# Side-chain swaps in a minibinder against an HTH tetR-type domain-containing protein

The target is an HTH tetR-type domain-containing protein.

Target sequence: MTGQVRTVDGRVAGRRGQATRQKLLDCLSEMLSSSPYRDVKVIDVARRAGTSPATFYQYFPDVEGAVLEIAESMAKEGASLTELVAGRSWTGKAAWQTAEDLVEGFLAFWRKNDAILRVVDLGAAEGDKRFYKIRMKILNSVNNSLADAIKDLQSRGRVGKDVNAAAVAGSLVAMLASVAGHQKGFQSWGVKQSELKPSLALLVHLGVTGKKPTK

Starting binder sequence: RRRRFSASSEDVDRLLSRVDASDDDLISDEDLDEMIELMEANGFDPYDAFFFGFGVKAILEALAEALR

Every structure and every shift in binding described here comes from computation, not experiment.

1. The swap D33T leaves predicted affinity about level. In the binder's second helix, D33 forms a salt bridge with target K133, whereas threonine hydrogen-bonds to the same lysine. A neutral polar partner appears sufficient here. The starting design remains the running best.

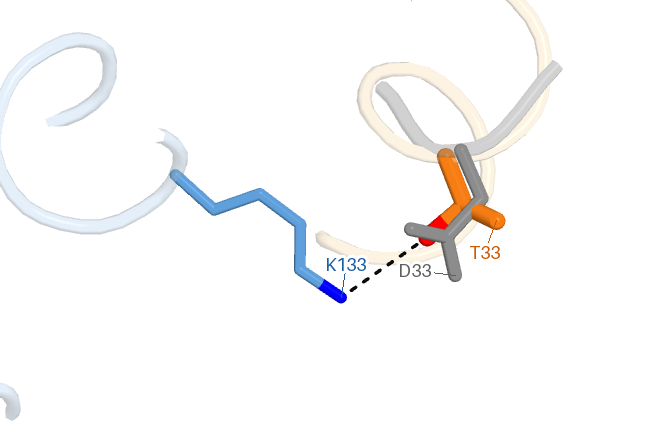
D33T beside target K133, with the old side chain gray, the new one orange and the target residue blue. Throughout, dashed lines are the polar contacts of just the one model drawn; the text follows the consensus of the predictions, so the two can differ.

2. With D29N, predicted affinity hardly moves, and the swap is not kept. Binder D29, also in the second helix, pairs with target K137 but lies near the like-charged target E72. Asparagine hydrogen-bonds to both, so relief from repulsion may offset the lost salt bridge.

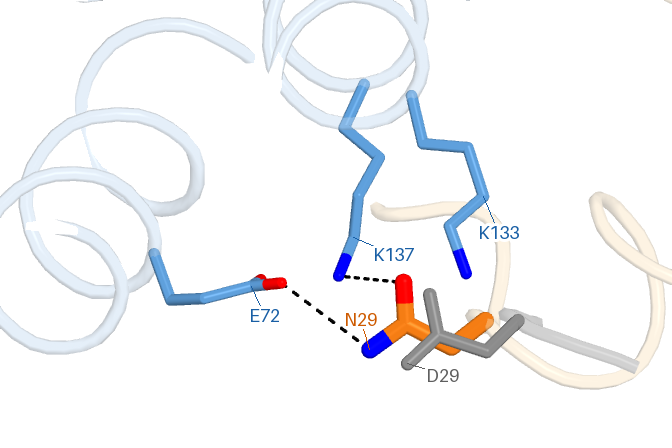
D29N with target E72, K133 and K137.

3. D24A makes no real difference to predicted affinity. The loop aspartate only grazes target S141, and alanine finds no lasting partner, suggesting that there is little to lose here. The running best stands.

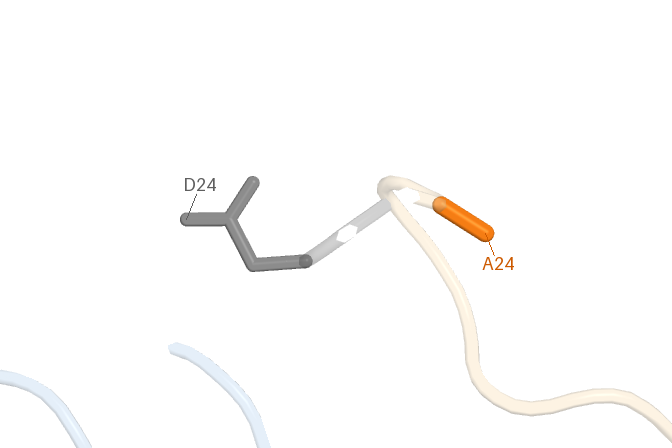
D24A, with the old binder laid onto the new pose and no target residue close enough to draw.

4. A candidate combines D29T, E40K and G55F, and predicted affinity falls. Beforehand, binder D29 pairs with target K137, binder E40 brushes target Y132, and loop residue G55 lies lightly against target N140, N143 and N144. The candidate cannot be placed reliably and is dropped. Phenylalanine may crowd the asparagines, but no single swap can be blamed.

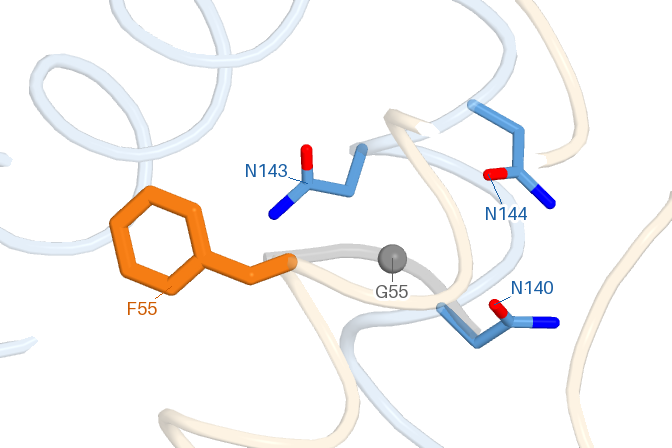
G55F laid onto the earlier pose, with target N140, N143 and N144.

5. With F51M, predicted affinity rises. Phenylalanine at this position in the binder's third helix makes no consistent contact, while methionine packs against target A124 and R135. Its flexible chain probably reaches a surface that the rigid ring cannot. This candidate becomes the running best.

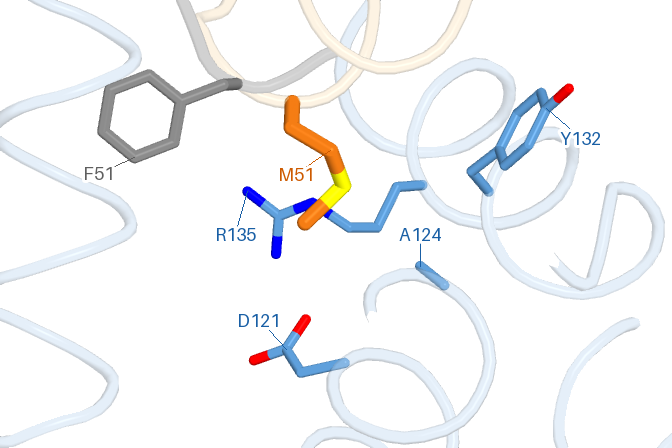
F51M with target D121, A124, Y132 and R135.

6. P46V, F50M and K57R enter together, and predicted affinity rises. In the third helix, V46 rests against target Y132, which proline only skimmed, and M50 preserves the packing against target Y132 and M136. In the fourth helix, R57 replaces lysine's glancing contacts with packing against target N144 and a salt bridge to target D148. Closer packing and charge pairing could both contribute, though their shares are unknown. All three swaps are carried forward.

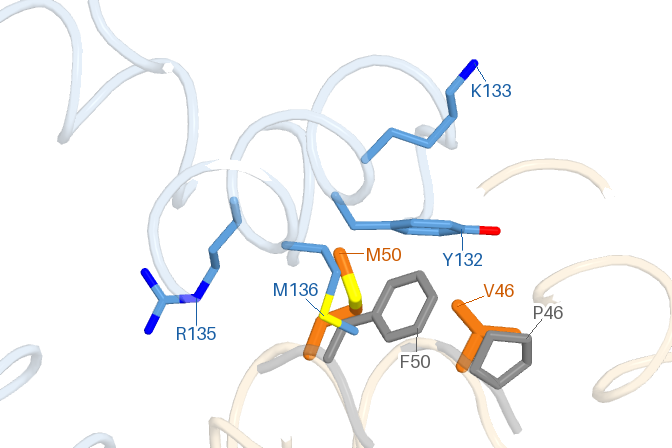
F50M and P46V with target Y132, K133, R135 and M136.

7. G55S raises predicted affinity and joins the running best. Where the loop glycine had only faint contact, serine lies against target N143 and hydrogen-bonds to target N144. Binder R57 also gains a hydrogen bond to the backbone of target N144, although binder D25 and L26 lose some contacts. A small hydroxyl-bearing side chain seems well suited to this amide-rich patch.

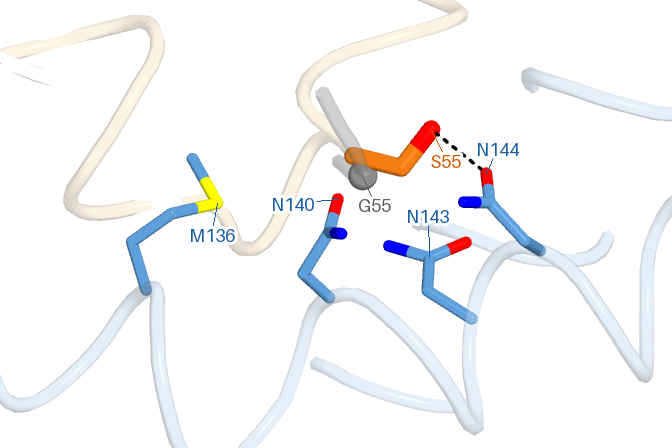
G55S with target M136, N140, N143 and N144.

8. After G53F, predicted affinity falls sharply, and the swap is discarded. Binder G53 sits in a loop and makes a backbone hydrogen bond to target N143, but no dependable complex emerges with phenylalanine. The ring may lack room, or the loop may need a backbone shape that glycine adopts more easily.

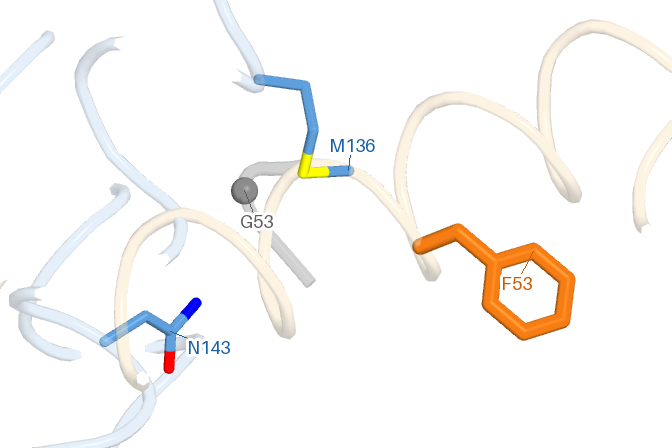
G53F laid onto the earlier pose, with target M136 and N143.

9. Combining L26I, G53W and S55N brings a large fall in predicted affinity. In the running best, which is retained, L26 lies against target K76 and K137, while G53 and S55 hydrogen-bond to target N143 and N144, respectively. The candidate's placement is uncertain. Bulk at position 53 is a plausible cause, given candidate 8, but the other swaps may contribute.

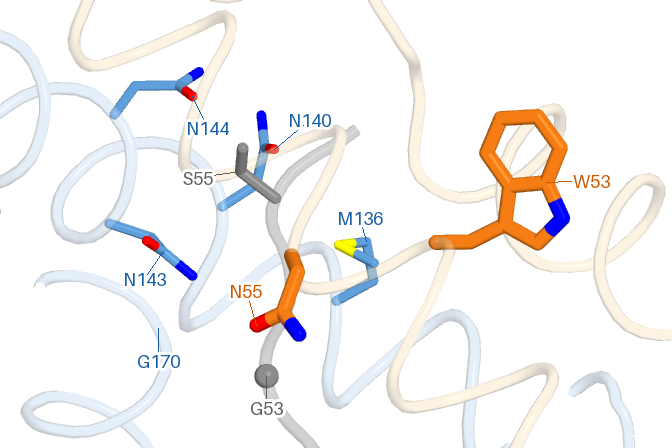
S55N and G53W laid onto the earlier pose, with target M136, N140, N143, N144 and G170.

10. L32R lowers predicted affinity steeply and is rejected. From the second helix, L32 nestles against target K133, M136 and K137, whereas arginine yields no trustworthy binding arrangement. Methionine and the hydrocarbon stems of the lysines probably form a nonpolar seat that suits leucine better than a charged group.

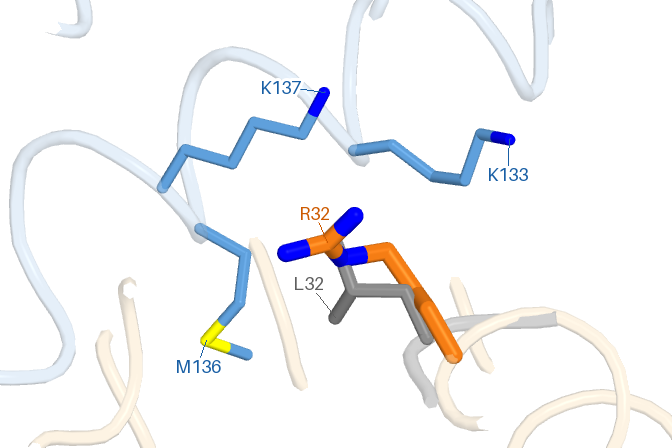
L32R laid onto the earlier pose, with target K133, M136 and K137.

11. With V56N, predicted affinity falls far below that of the running best, which keeps its valine. In the fourth helix, V56 packs against target M136 and N140 and makes a backbone hydrogen bond to the latter. The candidate has no well-defined position on the target. Asparagine is not much larger than valine, so its polarity or different shape likely spoils the fit.

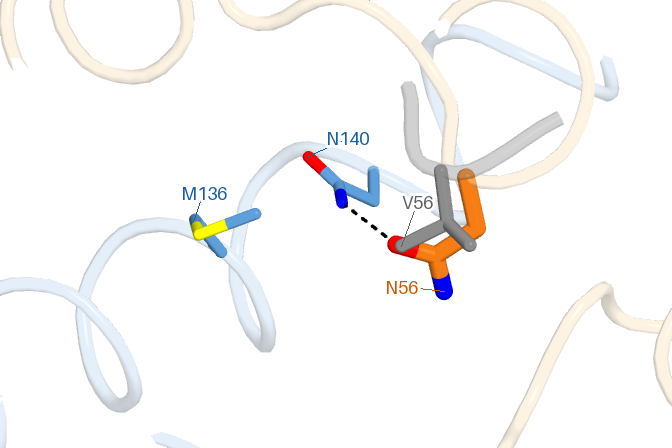
V56N with target M136 and N140.

12. D29S leaves predicted affinity essentially unchanged and is not adopted. In the running best, D29 now forms salt bridges with target K133 and K137, still near target E72. Serine hydrogen-bonds to K137 instead. As with asparagine, lost attraction and lost repulsion may roughly cancel.

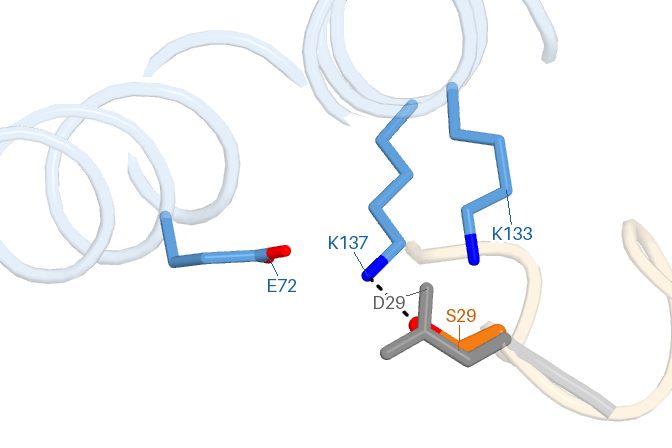
D29S with target E72, K133 and K137.

13. When D29Y, M51F and R57Y are made together, predicted affinity falls heavily. The swaps remove the charges that pair with target K133, K137 and D148, along with the methionine lying against target A124 and R135. New contacts cannot be assigned with confidence. Reversing candidate 5 probably costs something, but the effects are not separable, and none of the swaps is kept.

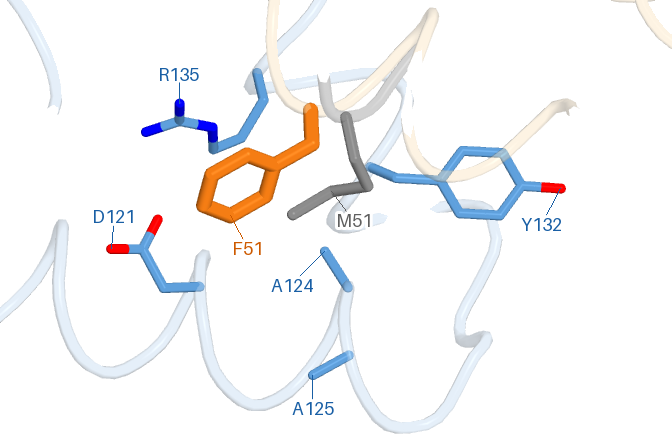
M51F with target D121, A124, A125, Y132 and R135.

14. L32E produces a steep fall in predicted affinity and is set aside. Glutamate might seem a match for target K133 and K137, yet no credible complex results. Since both charges fare badly here, the likely requirement is leucine's nonpolar packing against those lysines and target M136.

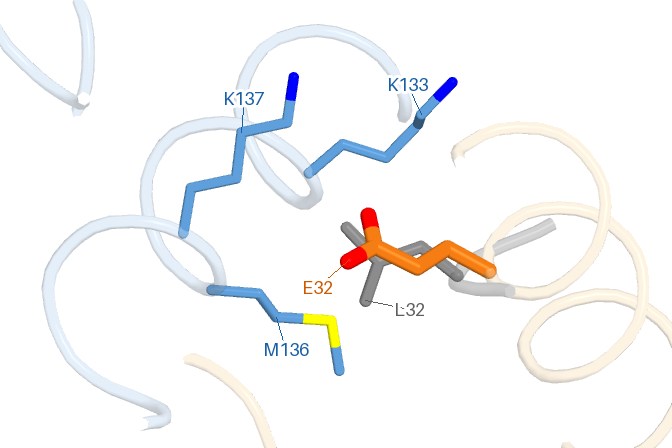
L32E with target K133, M136 and K137.

15. Following F52S, predicted affinity rises, giving a new running best. In the third helix, F52 only grazes target G170 and A174, and serine makes no persistent contact. Elsewhere, binder D25 regains the backbone hydrogen bond to target S141 that it lost in candidate 7. The local contacts do not explain the gain.

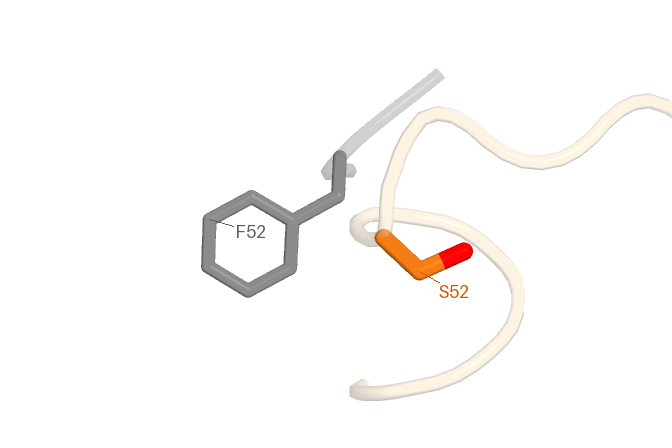
F52S, with no target residue close enough to draw.

16. For a candidate carrying D29R, Y47H and M50I, predicted affinity falls greatly. Before the swaps, binder Y47 hydrogen-bonds to the backbone of target A125 and lies against target A125, G127 and Y132, while binder M50 covers target Y132, K133 and M136. No reliable bound geometry is found afterwards, and the running best stands. Arginine at 29 may repel target K133 and K137, which aspartate attracted, and the other swaps may loosen the packing.

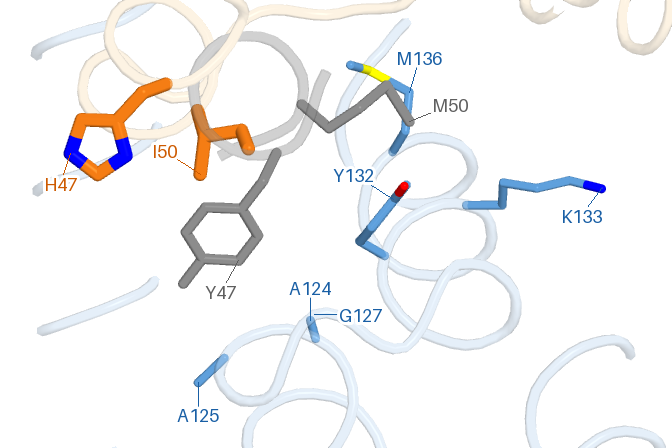
M50I and Y47H laid onto the earlier pose, with target A124, A125, G127, Y132, K133 and M136.

17. With D25L, predicted affinity holds about steady, and the swap is not retained. Leucine loses the loop aspartate's packing against target A79 and T82 but keeps the backbone hydrogen bond to target S141. The backbone may matter more here than the side chain.

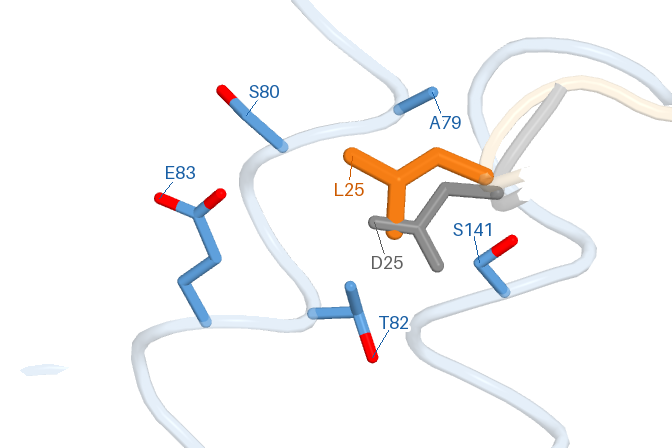
D25L with target A79, S80, T82, E83 and S141.

The best design overall is candidate 15, which carries P46V, F50M, F51M, F52S, G55S and K57R. Its predicted affinity is far above that of the start, and its interface is modelled with confidence.

Final binder sequence: RRRRFSASSEDVDRLLSRVDASDDDLISDEDLDEMIELMEANGFDVYDAMMSGFSVRAILEALAEALR

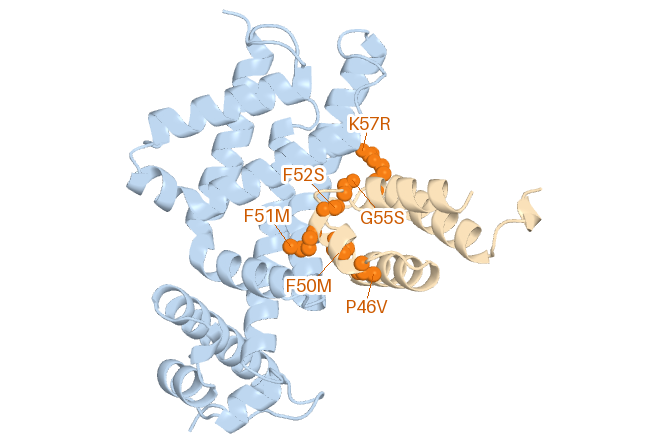
The whole final complex, with the target pale blue, the binder pale orange and side chains that differ from the start as orange spheres.

Against this target, the predictions favor nonpolar packing on and around the helix bearing Y132, K133, R135, M136 and K137. The binder supplies it through leucine at 32, valine at 56 and a flexible methionine at 51. Binder I36, V46, Y47 and M50 extend that surface, although none is tested alone. Toward target N143, N144 and D148, the favored arrangement is polar: glycine at binder position 53, a small hydrogen-bonding serine at 55 and, on evidence from combined swaps only, arginine at 57. Serine is also preferred to phenylalanine at 52, for unclear reasons.

Binder positions 29 and 33 accept either aspartate or the small neutral hydrogen-bonding residues tried there, and 24 and 25 each tolerate a nonpolar replacement. The predictions argue against a charge of either sign at 32, a polar amide at 56 and a bulky ring at 53.